# Interface mutations in a minibinder against a Burkholderiales DUF4160 protein

Target, a DUF4160 domain-containing protein from Burkholderiales: MPTIVRLQRSRIDIYGRDHPPPHFHVRANDGSKAAIAIEDLRVLAGEISPPALTEVRCWAEAHRPLLMRIWKERNS

Starting design, a 72-residue minibinder: SYSHLSLEQKYELLKKETDASRLINISWDLTDHLNDRDSEEAYNIIDFMIFNDAAEGKKMIVALAESVIAKQ

This is the structural model for those sequences.
Amino acid sequence: MPTIVRLQRSRIDIYGRDHPPPHFHVRANDGSKAAIAIEDLRVLAGEISPPALTEVRCWAEAHRPLLMRIWKERNS
Amino acid sequence: SYSHLSLEQKYELLKKETDASRLINISWDLTDHLNDRDSEEAYNIIDFMIFNDAAEGKKMIVALAESVIAKQ
Repeated sequence: MPTIVRLQRSRIDIYGRDHPPPHFHVRANDGSKAAIAIEDLRVLAGEISPPALTEVRCWAEAHRPLLMRIWKERNS
Repeated sequence: SYSHLSLEQKYELLKKETDASRLINISWDLTDHLNDRDSEEAYNIIDFMIFNDAAEGKKMIVALAESVIAKQ
């Protein structure tokens, strides 16, 4: 089950990958998508609306240890 | 955004597309049609496109789409 959390405007997924840097995927409700680095929350690819990005960054900043643990579990 | 297109339409676009960003975006929207197993494979291919080689990843995602369409 790749989904970590469902936010108001998006959901955050972590898939098993062998590709640093550690990252997660965002699927916004409007259909837009992005890959975001866990360490500094920069957008690696894609784009989503500023309100959705702000919501994601706010949640991820508060849960960075959780995201990193899950990524390591699924990518080790 | 390609979210309104059918699986077959996305497949046809992927075959013709050469731009890395558009390939990645179409491939992401392709996952809306996939079961969990095929979605996991598609996301592995999309990560390969992002971090390694979009042109080689295109071949992989086209083959996946063909396989899914054939199973319908």

The site on the target combines strands carrying His23, His25, Arg27, Lys33 and Ala34 with loops spanning Tyr15 to Pro21 and Leu44 to Glu47. The binder meets it with helices 2 and 3. All structures and binding outcomes here are computed, and none has been measured.

## Round 1

In p.Thr31Val + p.Val62Ile, binder Thr31 (helix 2) starts out hydrogen-bonded to target Arg27, while Val62 (helix 4) has no persistent target contact. Modeling suggests that the binder loses affinity. No reliable binding pose emerges. Valine resembles threonine in shape but lacks its hydroxyl, which may matter beside arginine, although Ile62 could also contribute.

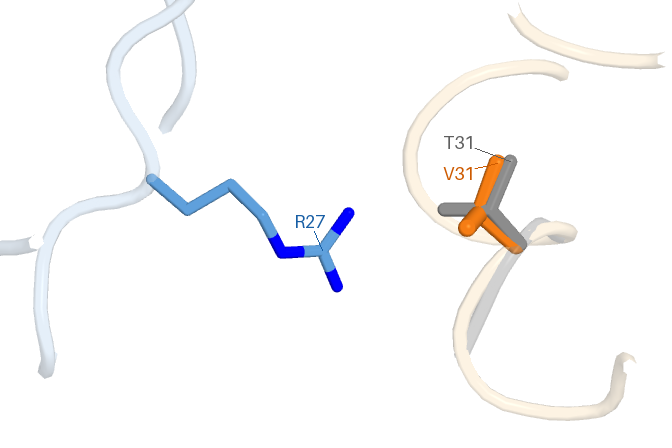
Binder p.Thr31Val is overlaid on the earlier pose near target Arg27, with the old side chain gray, the new one orange and the target residue blue. Only one of the repeated predictions is pictured each time, with dashes for its possible hydrogen bonds; only those that persist from model to model count as bonds in the text.

## Round 2

The pair p.Asn44Val + p.Phe51His alters helix 3, where Asn44 hydrogen-bonds to target Arg17 and Phe51 rests against target His19, Pro21, His23 and Leu44. Predicted binding seems weaker than for the running best, still the starting design. The binder's placement is uncertain. Valine cannot make asparagine's side-chain hydrogen bond, and histidine may be too polar for the proline and leucine surface.

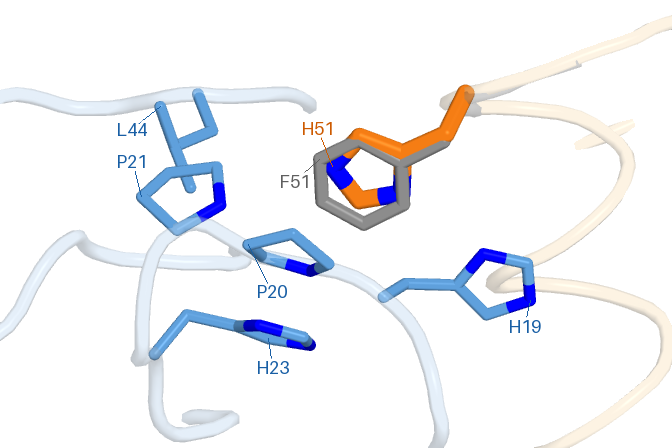
Binder p.Phe51His is overlaid on the earlier pose near target His19, Pro21, His23 and Leu44.

## Round 3

In p.Trp28Phe + p.Ser39Lys, Trp28 (helix 2) lies against target Lys33, Ala34, Ala45 and Gly46, while binder Ser39 (helix 3) has no lasting contact. The change greatly increases predicted affinity, and both mutations enter the running best.

Phe28 exchanges target Ala45 for His25 and keeps the other contacts. Binder Asp32 moves its salt bridge from target Arg27 to Lys33, and binder Thr31 loses its hydrogen bond, which is evidently dispensable here. The smaller ring may fit the strands better. Lys39 sits near the like charge of target Arg27 and seems a less likely source of the gain, but neither mutation is tested alone.

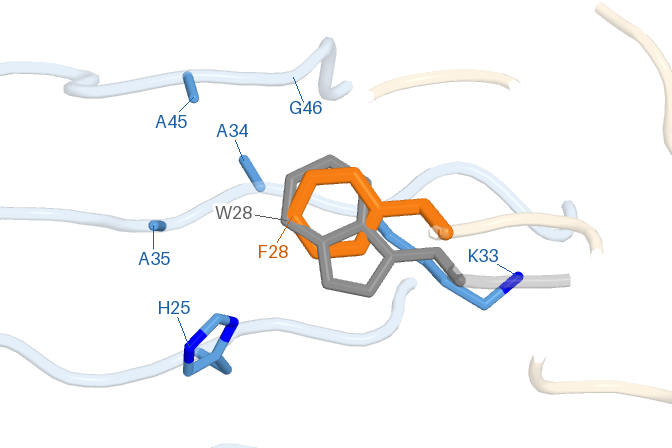
Binder p.Trp28Phe appears with target His25, Lys33, Ala34, Ala45 and Gly46.

## Round 4

The pair p.Glu40Asp + p.Met49Ile changes helix 3 at Glu40, which leans on target Tyr15, and Met49, which has no regular target partner. Predicted binding is diminished. Asp40 only grazes the tyrosine, and Ile49 gains no contact. The shorter acid probably lacks reach, though isoleucine could also disturb the binder's own helix.

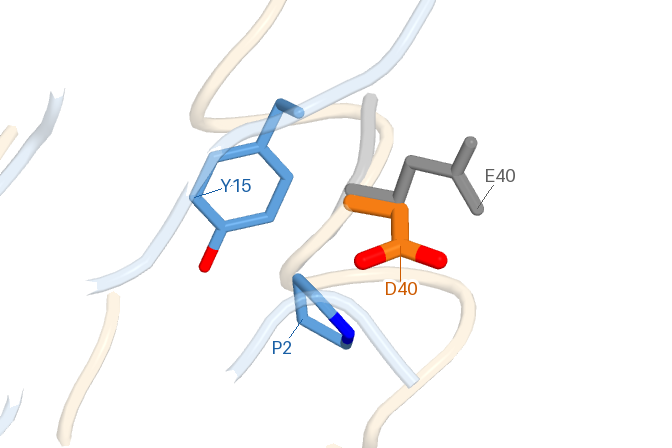
Binder p.Glu40Asp appears with target Pro2 and Tyr15.

## Round 5

In p.Phe28Ile + p.Asp29Arg, Phe28 contacts target His25, Lys33, Ala34 and Gly46, and its helix 2 neighbor Asp29 forms a salt bridge with target Lys33. The computed result is a large loss relative to the running best. No dependable complex is obtained. Arginine likely repels the lysine, and isoleucine may poorly replace a flat ring.

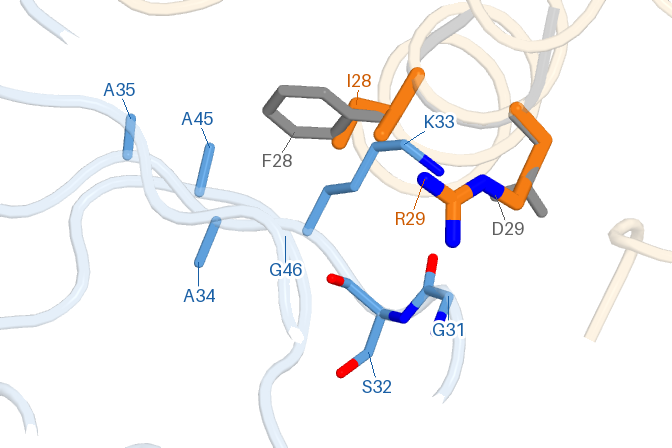
Binder p.Phe28Ile + p.Asp29Arg is overlaid on the earlier pose near target Lys33, Ala34 and Gly46.

## Round 6

The pair p.Tyr43Asp + p.Ile50Thr affects helix 3, where Tyr43 sits against target Tyr15 and His25, and Ile50 against target Ala45. Modeling suggests a sharp drop in affinity. The binder cannot be placed with confidence. Both replacements are smaller and more polar, so lost nonpolar contact is a plausible cause.

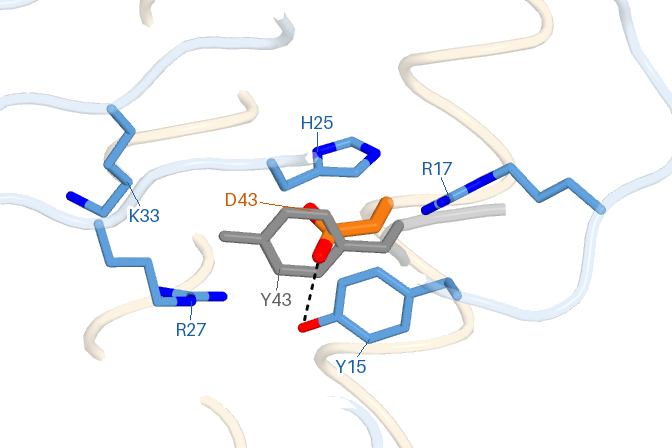
Binder p.Tyr43Asp appears with target Tyr15, Arg17, His25 and Arg27.

## Round 7

With p.Tyr43Phe + p.Ile50Glu, the binder again changes at its contacts with target Tyr15, His25 and Ala45. Predicted binding seems far weaker than for the running best, and the pose is unresolved. Because phenylalanine keeps the ring, suspicion falls on a charged glutamate facing alanine's methyl group, although the missing hydroxyl is not tested separately.

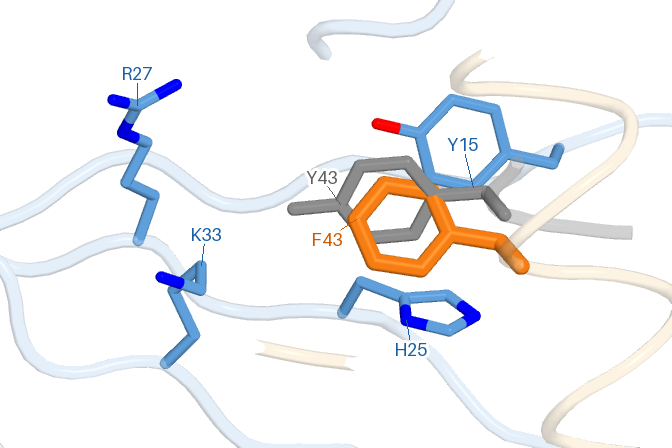
Binder p.Tyr43Phe appears with target Tyr15, His25, Arg27 and Lys33.

## Round 8

The pair p.Phe28Leu + p.Asp29Pro replaces the ring lying on the target strands and the acid paired with target Lys33. The change strongly decreases predicted affinity. No trustworthy pose results. Proline removes the charge and may distort helix 2, so leucine's own effect is hard to judge.

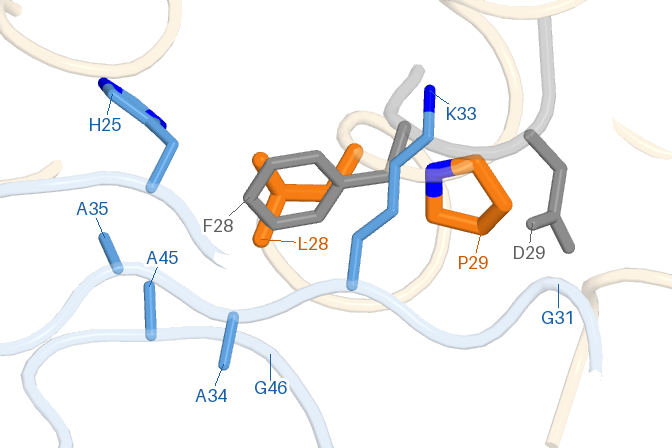
Binder p.Phe28Leu + p.Asp29Pro appears with target His25, Lys33, Ala34 and Gly46.

## Round 9

In p.Asn44Asp + p.Asp47Asn, helix 3 swaps an amide and an acid. In the running best, Asn44 touches target Arg17, while Asp47 contacts target His19 and hydrogen-bonds to target His23 and His25. Computed binding is greatly diminished, with no settled pose. The histidines may prefer a carboxylate at binder position 47, for which an acid one turn away would be no substitute.

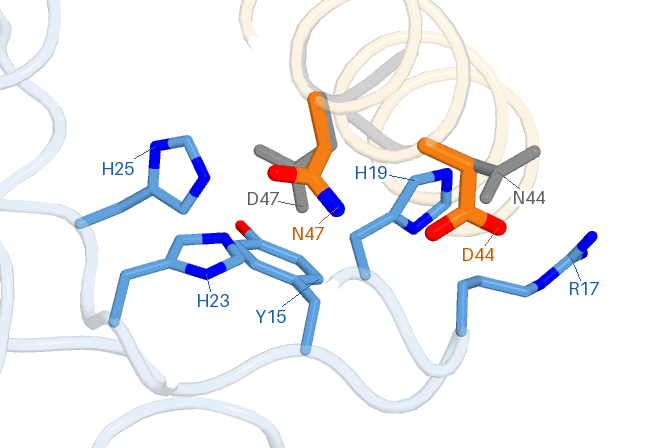
Binder p.Asn44Asp + p.Asp47Asn is overlaid on the earlier pose near target Arg17, His19, His23 and His25.

## Round 10

The pair p.Thr31Trp + p.Tyr43His changes Thr31, now just brushing target Lys33, and Tyr43, which meets target Tyr15 and His25. The predicted result is a heavy loss relative to the running best. The interface cannot be modeled reliably. Tryptophan may crowd the target strands, and histidine offers less nonpolar surface than tyrosine.

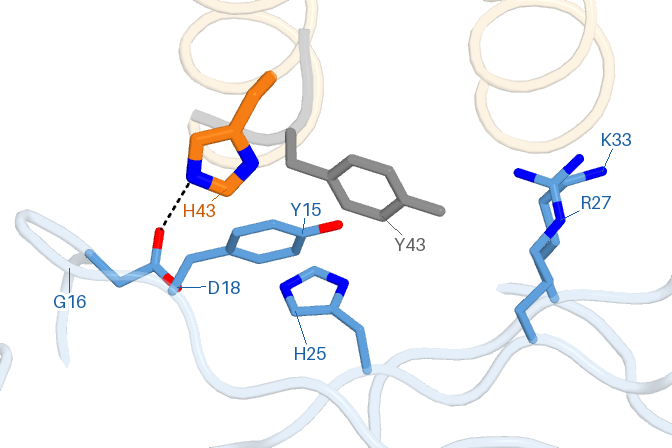
Binder p.Tyr43His appears with target Tyr15, His25, Arg27 and Lys33.

## Round 11

In p.Asn25Thr + p.Asp32Glu, both on helix 2, Asn25 lightly touches target Gly46 and Glu47, and Asp32 pairs with target Lys33. Modeling suggests that the binder loses much of its affinity. Its position is left undetermined. Charge is conserved, so glutamate's extra length or threonine's branching within a helix may be responsible, but no contacts are available to tell.

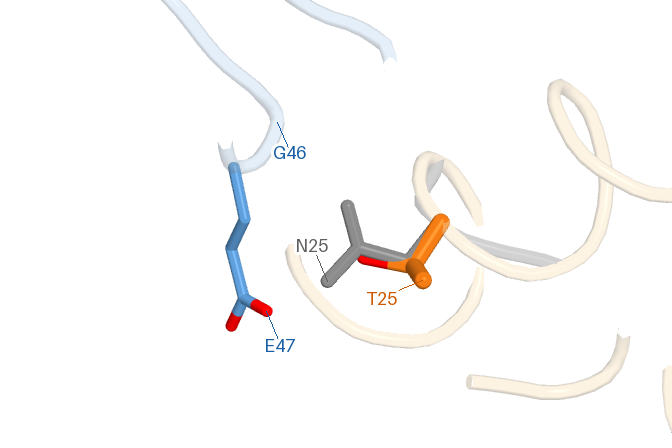
Binder p.Asn25Thr is overlaid on the earlier pose near target Gly46 and Glu47.

## Round 12

The pair p.Phe28Tyr + p.Asp47Gln alters binder residues that both reach target His25, the first with its ring and the second by a hydrogen bond. Predicted binding seems much weaker than for the running best. No convincing pose is found. The added hydroxyl may fit poorly against the strands, while glutamine is longer than aspartate and, like asparagine in round 9, uncharged.

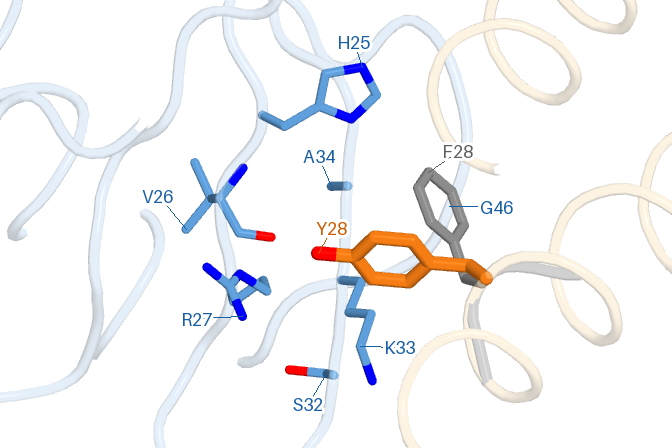
Binder p.Phe28Tyr is overlaid on the earlier pose near target His25, Arg27, Lys33 and Ala34.

## Round 13

In p.Phe28Asp + p.Asn44Met, Phe28 covers target His25, Lys33, Ala34 and Gly46, and binder Asn44 lies along target Arg17. The change markedly decreases computed affinity. The complex is poorly defined. A small charged group probably cannot cover the patch as a ring does, and methionine's share of the loss is unknown.

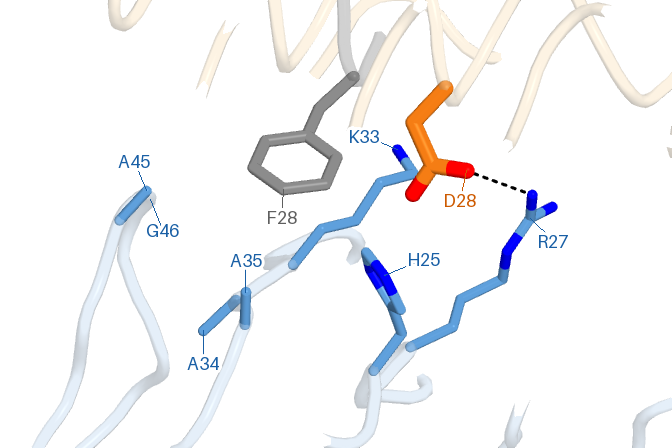
Binder p.Phe28Asp appears with target His25, Lys33, Ala34 and Gly46.

## Round 14

The pair p.Ser21Lys + p.Tyr43Val changes Ser21 (helix 2), which has no consistent target contact, and Tyr43, which rests on target Tyr15 and His25. Predicted binding is enhanced, and both mutations join the running best.

Val43 keeps the same partners, and Lys21 acquires none. Target Arg27 regains its hydrogen bond with binder Thr31 and its salt bridge with binder Asp32, while binder Lys39 now also approaches the like charge of target Arg11. A compact nonpolar residue may preserve packing while leaving Arg27 room to engage helix 2. An indirect contribution from Lys21 remains possible.

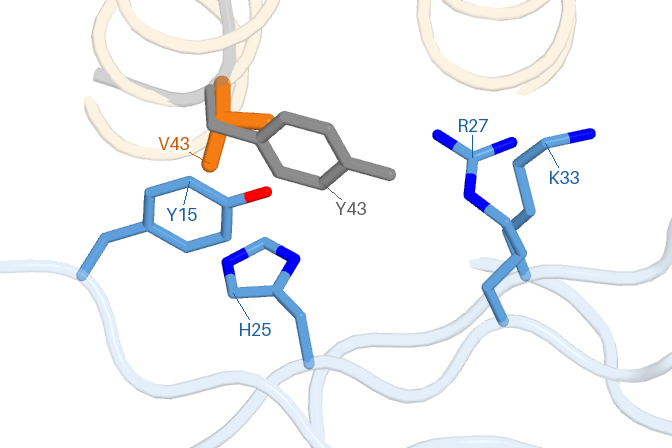
Binder p.Tyr43Val appears with target Tyr15, His25, Arg27 and Lys33.

## Round 15

In p.Thr31Ser + p.Phe51Arg, Thr31 hydrogen-bonds to target Arg27, and Phe51 nestles among target His19, Pro21, His23 and Leu44. The modeled result is a large loss relative to the running best, without a credible pose. Serine keeps a hydroxyl, so the likelier cause is a charged arginine in a partly nonpolar patch, consistent with the histidine of round 2.

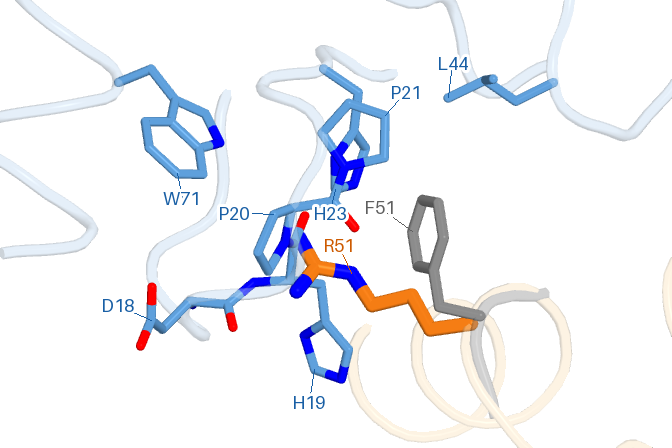
Binder p.Phe51Arg is overlaid on the earlier pose near target His19, Pro21, His23 and Leu44.

## Round 16

The pair p.Phe28Val + p.Ile50Val shortens Phe28, which lies on the target strands and Gly46, and Ile50, which touches target Ala45. Modeling suggests a steep fall in affinity. The binder's orientation is unclear. Both positions stay hydrophobic, so size and shape probably matter at one or both.

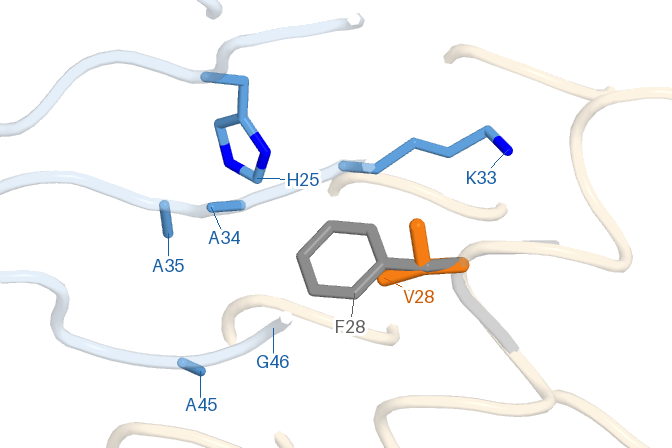
Binder p.Phe28Val is overlaid on the earlier pose near target His25, Lys33, Ala34 and Gly46.

## Round 17

In p.Asp32Glu + p.Asn44His, Asp32 forms salt bridges with target Arg27 and Lys33, and Asn44 contacts target Arg17. Predicted binding seems weaker than for the running best.

Glu32 keeps only the bridge to Lys33. His44 hydrogen-bonds to the backbone of target Gly16 and Arg17 and lies against target Arg17 and Asp18. Binder Glu40 gains a salt bridge to target Arg17, and binder Asp47 meets target Asp18. These additions do not explain the decline, which may instead reflect the longer acid's failure to hold Arg27.

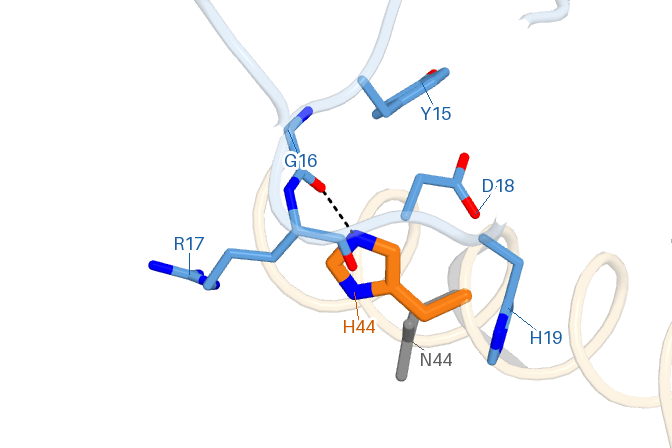
Binder p.Asn44His appears with target Gly16, Arg17 and Asp18.

## The best design and what the predictions favor

The round 14 variant ranks highest, with predicted binding far above that of the start. It carries p.Ser21Lys + p.Trp28Phe + p.Ser39Lys + p.Tyr43Val, and its interface is modeled with confidence.

Final sequence: SYSHLSLEQKYELLKKETDAKRLINISFDLTDHLNDRDKEEAVNIIDFMIFNDAAEGKKMIVALAESVIAKQ

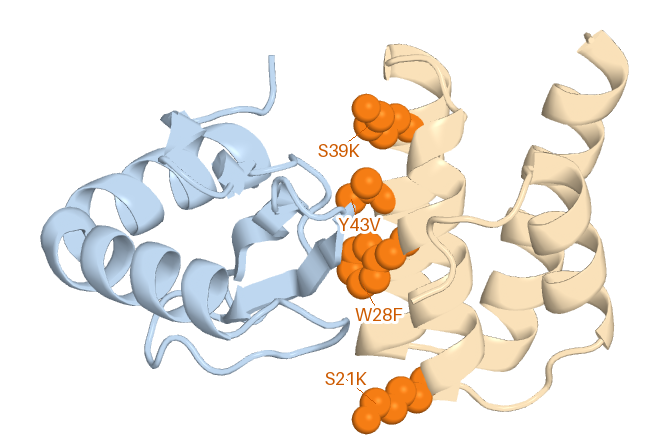
The final complex shows the target in pale blue, the binder in pale orange and side chains that differ from the start as orange spheres.

Because every round pairs two mutations, preferences at single positions are inferences. On binder helix 2, the predictions favor phenylalanine at 28, against target His25, Lys33, Ala34 and Gly46. Beside it they favor short acids and a hydroxyl: Asp29 for target Lys33, Thr31 for target Arg27, and Asp32 for both.

On helix 3, they favor compact, nonpolar Val43 against target Tyr15 and His25, with Glu40 long enough to reach that tyrosine and Asn44 beside target Arg17. The Asp47 carboxylate serves target His23 and His25, hydrophobic Ile50 covers target Ala45, and Phe51 occupies the patch around target Pro21 and Leu44.

The predictions disfavor variants with aliphatic residues, tyrosine or aspartate at binder position 28, arginine or proline at 29, neutral amides at 47, or polar and charged residues at 50 and 51. Variants that lengthen the acid at 32 or shorten the one at 40 also rank lower, so this target appears to need matching reach as well as matching charge.